Mutations in a minibinder against a Thermoprotei transcriptional regulator

The target was a transcriptional regulator from Thermoprotei, or possibly one domain of it.

Target sequence: MSFLPTPEDIKLLRKKAGLTQRELAKRACVSQSLIARIEAGTVDPRLSTLRRILKVLEESITEGTKAGDVMNSPVVYVQPEDSVEKAIKLMWKHGFSQLPVIKDDKVIGTVKEDDVLRALIREGDAILKEPVEKIMSDALPIISVNERIDVVVKILSQGVPAVLVADRGRVVGIITKTDIIAKKVRLLLHRLYEERKEEREETCTHVPK

Starting binder, 70 residues: MSEEEARAYAKLYLYLLRKAKQKYRRAVASGAPEAEVRRLENQFRQLKDRVRQWLDRHPQFRPEFEEALR

Folding the sequences together gives this model.
Amino acid sequence: MSFLPTPEDIKLLRKKAGLTQRELAKRACVSQSLIARIEAGTVDPRLSTLRRILKVLEESITEGTKAGDVMNSPVVYVQPEDSVEKAIKLMWKHGFSQLPVIKDDKVIGTVKEDDVLRALIREGDAILKEPVEKIMSDALPIISVNERIDVVVKILSQGVPAVLVADRGRVVGIITKTDIIAKKVRLLLHRLYEERKEEREETCTHVPK
Amino acid sequence: MSEEEARAYAKLYLYLLRKAKQKYRRAVASGAPEAEVRRLENQFRQLKDRVRQWLDRHPQFRPEFEEALR
């Protein structure tokens, strides 16, 4: 993949966003003829113009993506009666730092790696044989399978480690921060992170003396 | 405790030690609040103490823990 998008990359992204050249031009505040020339490879846009176009494409692709498009299924979970040992082994096996606690299709809480750690420190290895309900914390947020991915990204950016995805009252999936980074919307997350980094660096560079 | 069960617990303790150490190190690297860094450091230290007590009862596993306990 090149450092900069090719004309064909821009055309492909526009089609993925579901935008005509006219719609992209309108949203990016450029002429339709400029979009056409860029896609044909007959003009090289200024970097600032290219960034505006790419921002529009990222936003539009995100608007069309739903939680169900990126979620992991089936959900790995434990029941409240399951041992702490079972829960931590499942976390280790799958590389998870938390598991939902579910009984009769209802989300009751969350068992987190940190909960296990605190309980182990406090009570010793006897806690490993106890039921997870003894040490679990509150349930993760639950969202609709039809929820827009940008809402999911906002929830995850606020410090929530994962969200559960429900369809018709049943948990059908889970989305973590890693899933967002590694899957269909990593470009948007990466872009937002880079913008915050640039703002922080500018603030730091005007330090007196 | 059976040898098979003890080995399973050893693997779990190694996993937990590595995760606690990583969490502490990330908090330091990210400039987390001093109180949070202290909390994570204490948590890691307390876990090490628990694991050392367990290793006193299962000394055959001590060599496997040398790096994780640093």
């Amino acid at each position: 993949m090149s450092f900069l998008p090719t004309p064909e990359d821009i055309k492909l992204l526009r089609k993925k966003a579901g935008l005509t050249q006219r719609e992209l031009a309108k949203r990016a505040c450029v002429s339709q003829s400029l979009i056409a020339r860029i896609e044909a490879g007959t003009v090289d846009p200024r970097l600032s113009t290219l960034r505006r176009i790419l921002k529009v494409l990222e936003e539009s692709i995100t608007e069309g993506t739903k939680a169900g498009d990126v979620m992991n299924s089936p959900v790995v979970y434990v029941q409240p009666e399951d041992s702490v040992e079972k829960a931590i082994k499942l976390m280790w096996k799958h590389g998870f730092s938390q598991l939902p606690v579910i009984k009769d299709d209802k989300v009751i809480g969350t068992v987190k790696e940190d909960d296990v750690l605190r309980a182990l420190i406090r009570e010793g290895d006897a806690i490993l044989k106890e039921p997870v309900e003894k040490i679990m914390s509150d349930a993760l947020p639950i969202i609709s399978v039809n929820e827009r991915i940008d809402v999911v990204v906002k929830i995850l950016s606020q410090g929530v480690p994962a969200v559960l995805v429900a369809d018709r009252g049943r948990v059908v999936g889970i989305i973590t921060k890693t899933d967002i980074i590694a899957k269909k919307v990593r470009l948007l997350l990466h872009r937002l992170y880079e913008e915050r980094k640039e703002e922080r660096e500018e603030t730091c560079t005007h330090v007196p003396k | 405790m059976s040898e098979e069960e003890a080995r399973a617990y050893a693997k779990l303790y190694l996993y937990l030690l590595r995760k606690a150490k990583q969490k502490y190190r990330r908090a330091v690297a990210s400039g987390a609040p001093e109180a949070e860094v202290r909390r994570l450091e204490n948590q890691f230290r307390q876990l090490k103490d628990r694991v050392r007590q367990w290793l006193d009862r299962h000394p055959q596993f001590r060599p496997e823990f040398e790096e994780a306990l640093r």

The site was a mostly helical surface where target I88, W92, L117, L120, I121 and L128 formed a hydrophobic patch, bordered by charged residues including E113, D114, D125 and K129. The binder met it with helix 1 (contact positions 5 to 23) and helix 2 (43 to 57). All structures and effects described here were computed, with predicted complexes assessed at their interface, and none was measured.

1. Q to E at position 43 scored above the starting design and became the running best. This helix 2 residue kept its contact with target L117 and added a salt bridge to target R118. Glutamate is about the size of glutamine, so the gain probably came from its charge.

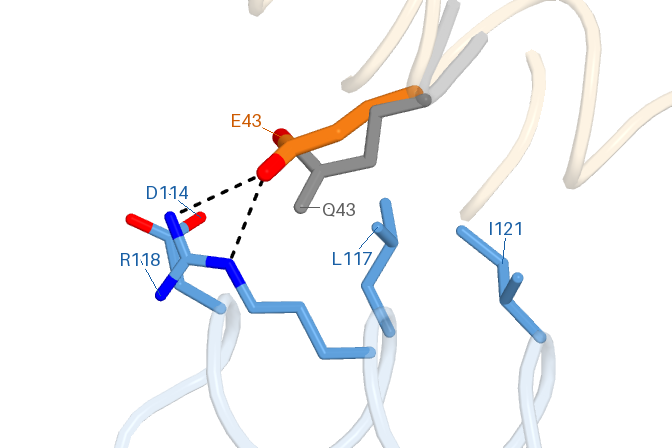
Position 43, Q to E, with the old side chain gray, the new one orange and target D114, L117, R118 and I121 blue. Each close-up shows one of several predicted models, with close polar atoms joined by dashes; some don't hold up in repeat predictions, and the text doesn't count them.

2. Y to D at position 15 was predicted to be strongly deleterious. On helix 1, the tyrosine had lain against target W92 and E113 and hydrogen-bonded to the latter. Aspartate reached only W92. A short acid was probably a poor replacement for a ring between a tryptophan and a glutamate.

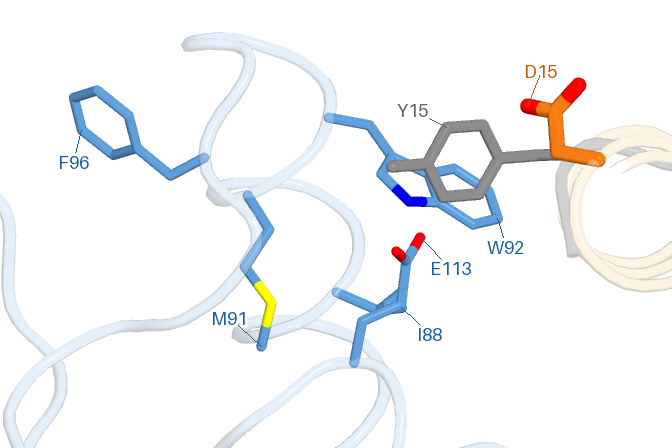
Position 15, Y to D, with target I88, M91, W92, F96 and E113.

3. Y to F at position 15 scored far below the running best. The mutation removed only the hydroxyl that bonded to target E113, yet the binder could no longer be placed reliably. That bond may have mattered in this sequence, although there were no new contacts to examine.

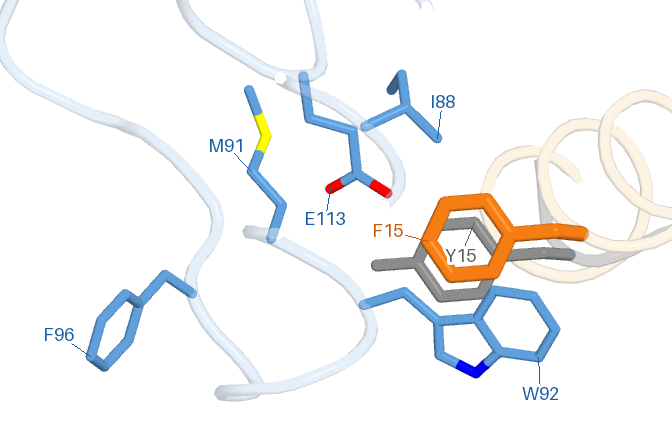
Position 15, Y to F, with target I88, M91, W92, F96 and E113.

4. A to G at position 20 and Q to N at position 46 were together predicted to diminish binding sharply. Binder A20 had grazed target L117, and Q46 had rested on target I121. No trustworthy complex emerged. Glycine can destabilize a helix and asparagine has less reach than glutamine, so either could have contributed.

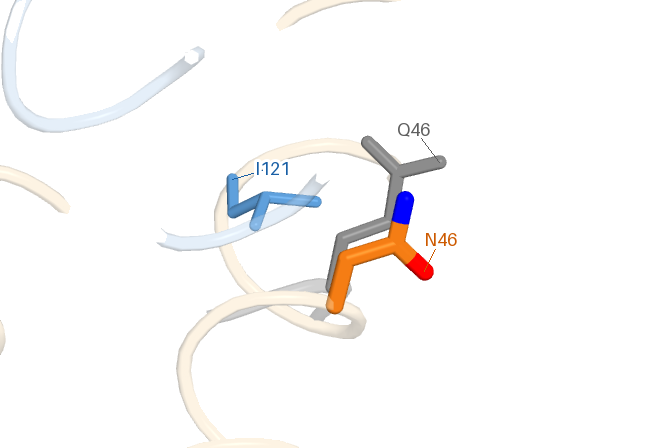
Position 46, Q to N, with target I121.

5. With L to E at position 12 and K to Y at position 19, the modelled interaction got weaker. Binder L12 had contacted target I88 and L128, whereas glutamate lost L128 and sat near the like charge of target E85, a plausible penalty. Binder Y19 traded a salt bridge with target E113 for packing along E113, D114 and L117 and a hydrogen bond to D114.

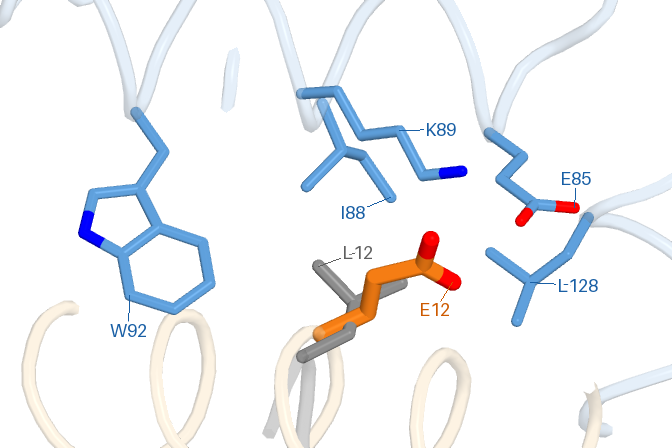
Position 12, L to E, with target E85, I88, K89, W92 and L128.

6. Y to F at position 9, L to K at position 16 and R to E at position 50 scored far below the running best. The binding mode became uncertain. Binder Y9 had covered target D125 and L128, L16 had skimmed target I88, E113 and L120, and R50 had hydrogen-bonded to the target backbone at L120, I121 and R122. Glutamate cannot donate those bonds, and lysine put a charge by the hydrophobic patch, but neither effect was isolated.

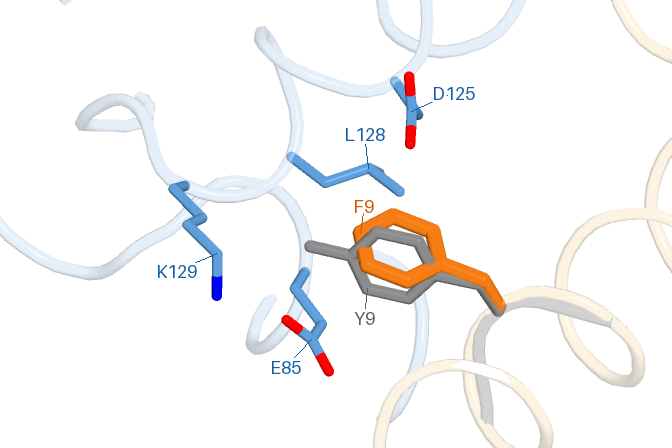
Position 9, Y to F, overlaid on the earlier design's pose, with target E85, D125, L128 and K129.

7. Q to R at position 46 made the modelled interaction much weaker. Both side chains lay against target I121, so the contacts did not explain the drop.

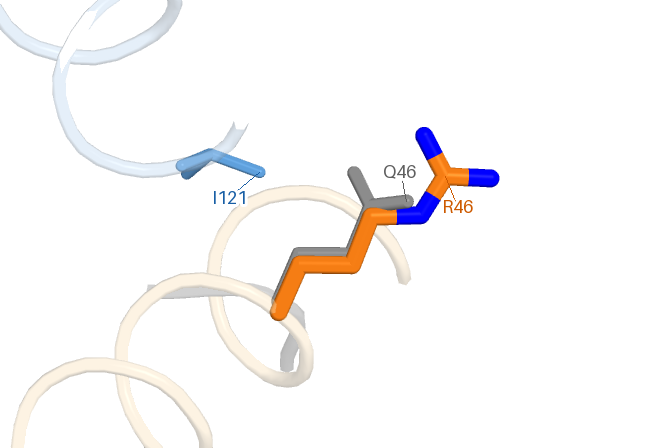
Position 46, Q to R, with target I121.

8. Y to F at position 9, K to R at position 19 and E to Q at position 43 were jointly predicted to be deleterious. Binder F9 still covered target D125 and L128 and also reached K129, while R19 preserved the salt bridge to target E113. Binder Q43 gave up the bridge to target R118, a likely cost given variant 1.

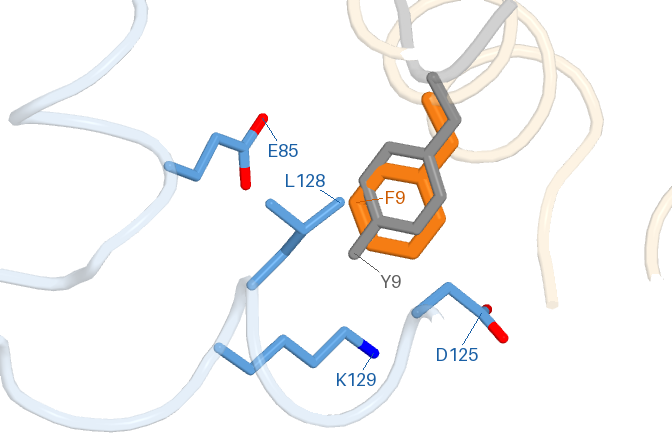
Position 9, Y to F, with target E85, D125, L128 and K129.

9. A to E at position 8 and K to Y at position 19 were predicted to boost binding, and both entered the running best. Position 8, previously without a stable contact, formed a salt bridge with target K89. Binder Y19 again exchanged the bridge to target E113 for broader packing and a hydrogen bond to D114, and binder A20 settled against target L117. The credit could not be divided, but the result pointed to E12 as the liability in variant 5.

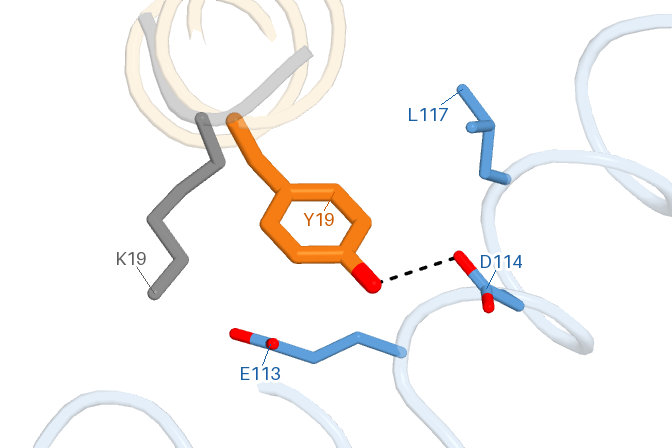
Position 19, K to Y, with target E113, D114 and L117.

10. L to F at position 12 scored below the running best. Leucine had touched target I88, W92 and L128. The ring kept I88 but lost the other two, meeting target E85 and K89 instead. In this setting it appeared to swap hydrophobic partners for less suitable charged ones.

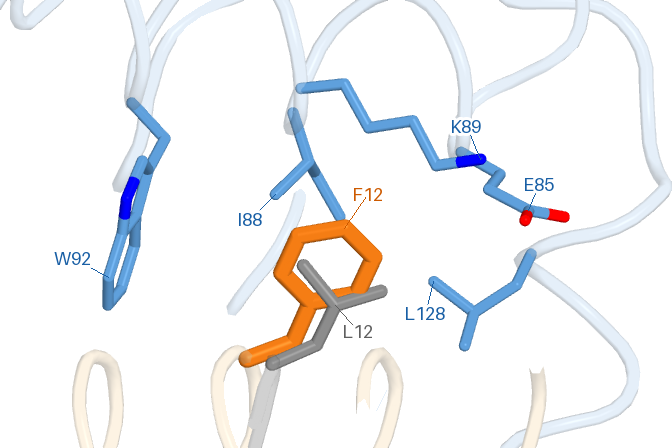
Position 12, L to F, with target E85, I88, K89, W92 and L128.

11. Combining K to Q at position 23, R to K at position 39 and Q to N at position 46 weakened the modelled interaction. Binder Q23 escaped the like charge of target R118 but forfeited the salt bridge to target D114, perhaps the greater effect. On helix 2, K39 still held a positive charge near R118, and N46 still touched target I121.

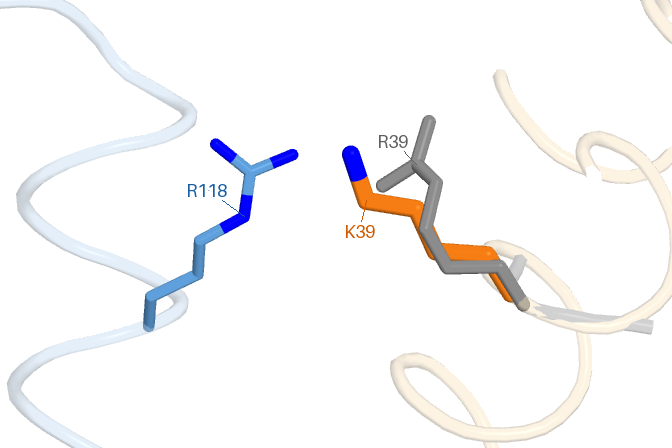
Position 39, R to K, with target R118.

12. E to Y at position 8, R to Q at position 39 and R to L at position 50 were predicted to diminish binding greatly. Binder Y8 lay on target K89 and W92 without the salt bridge, and Q39 removed a repulsion with target R118. Binder L50 touched target L120 and G124 but lost all of arginine's backbone hydrogen bonds. Those bonds, near the end of a target helix where carbonyls tend to be exposed, may have been the main loss.

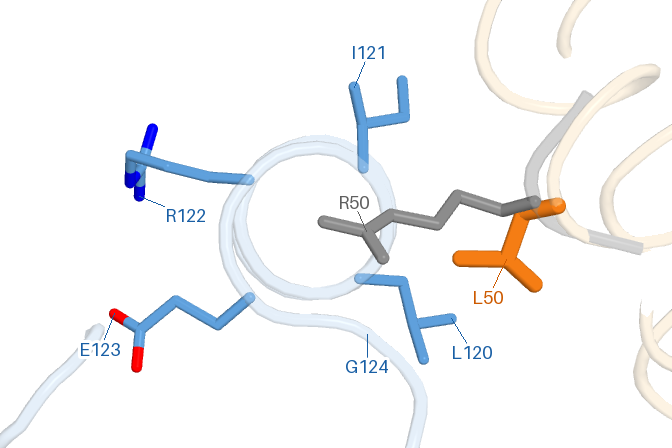
Position 50, R to L, with target L120, I121, R122, E123 and G124.

13. L to F at position 12, L to F at position 16 and K to R at position 23 were predicted to be beneficial, and all three were carried forward. Binder L16 had contacted only target L120, whereas F16 spanned I88, E113, V116, L117 and L120. Unlike in variant 10, binder F12 retained target W92 and L128. Binder R23 kept the bridge to target D114, and Y13 gained hydrogen bonds to target D125. Fuller coverage of the hydrophobic patch plausibly explained the gain, with the fit of F12 depending on its neighbors.

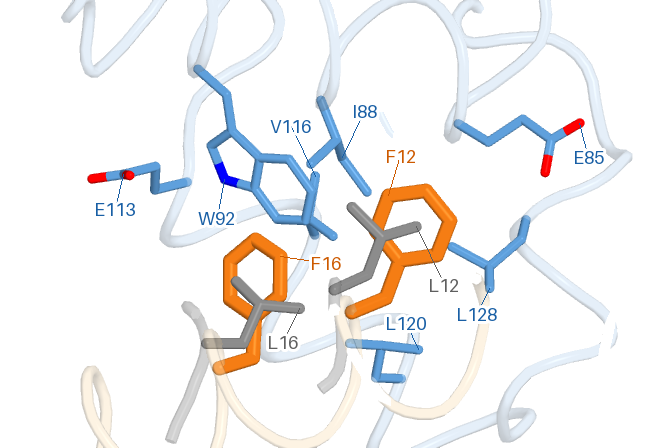
Positions 12 and 16, each L to F, with target E85, I88, W92, E113, V116, L120 and L128.

14. E to D at position 5, F to Q at position 12 and R to V at position 39 were predicted to be neutral overall, and were not kept. Salt bridges from binder positions 5 and 8 to target K129 and K89 disappeared. However, Q12 kept most of the ring's contacts and hydrogen-bonded to target E85, while V39 removed the charge near target R118. Gains and losses may have cancelled.

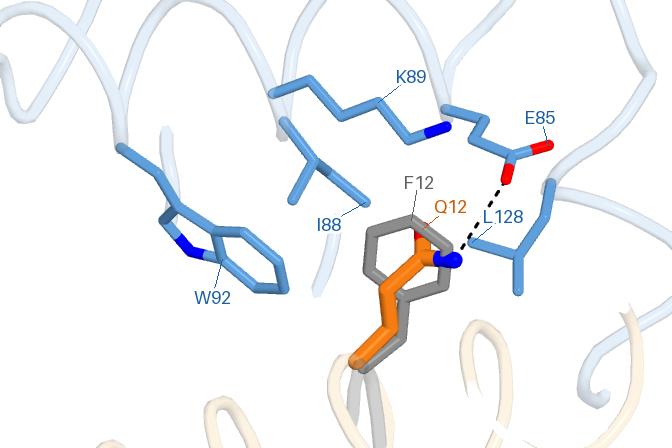
Position 12, F to Q, with target E85, I88, K89, W92 and L128.

15. Q to F at position 46 scored about level with the running best, which stayed in place. Like glutamine, the ring contacted only target I121. Its tolerance suggested that bulk alone had not been arginine's problem in variant 7, although the surrounding sequence differed.

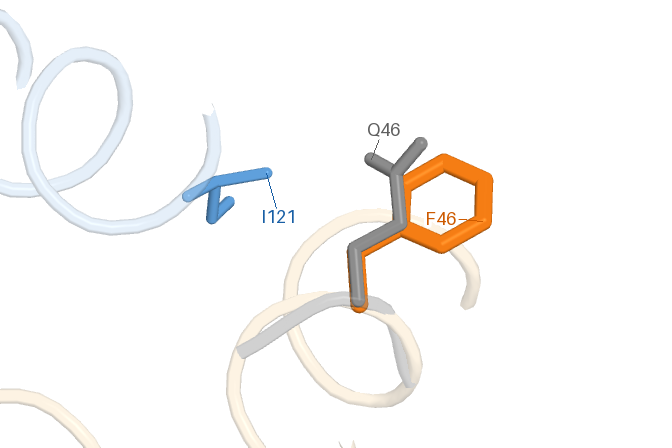
Position 46, Q to F, with target I121.

16. K to A at position 11 and Y to F at position 15 left the modelled interaction essentially unchanged, and were not adopted. Binder A11 rested on target W92, which lysine had only brushed. Binder F15 lost the hydrogen bond to target E113 but still lay against W92 and E113. In contrast to variant 3, the hydroxyl was dispensable, perhaps because A11 or the mutations accepted since then compensated.

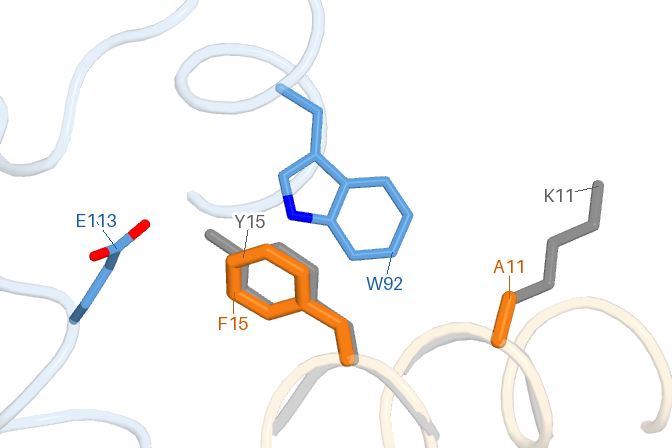
Position 15, Y to F, and position 11, K to A, with target W92 and E113.

The best design overall was variant 13, which scored far above the start and had a confidently predicted interface. It differed from the start at six positions, carrying E8, F12, F16, Y19, R23 and E43.

Final binder: MSEEEAREYAKFYLYFLRYAKQRYRRAVASGAPEAEVRRLENEFRQLKDRVRQWLDRHPQFRPEFEEALR

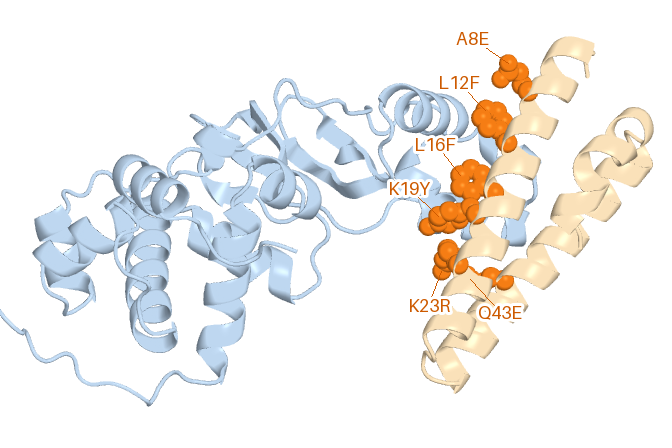
The final complex, with the target pale blue, the binder pale orange and the side chains that differ from the start as orange spheres.

The predictions favored broad coverage of the target's hydrophobic patch by helix 1, with a ring at binder position 15 against target W92, phenylalanine at 16 across I88, V116, L117 and L120, and tyrosine at 19 beside D114. Binder position 12 suited an uncharged side chain able to reach target W92 and L128. Around the patch they favored complementary charges: binder E43 opposite target R118, the only gain isolated by a single mutation, and probably E8 opposite K89 and a basic residue at 23 opposite D114. They also supported keeping binder R50 against the target backbone and glutamine or phenylalanine at 46 on target I121. They disfavored aspartate at binder position 15 and arginine at 46 and, less certainly because other mutations came along, glutamate at 12, lysine at 16, glycine at 20 and replacement of R50.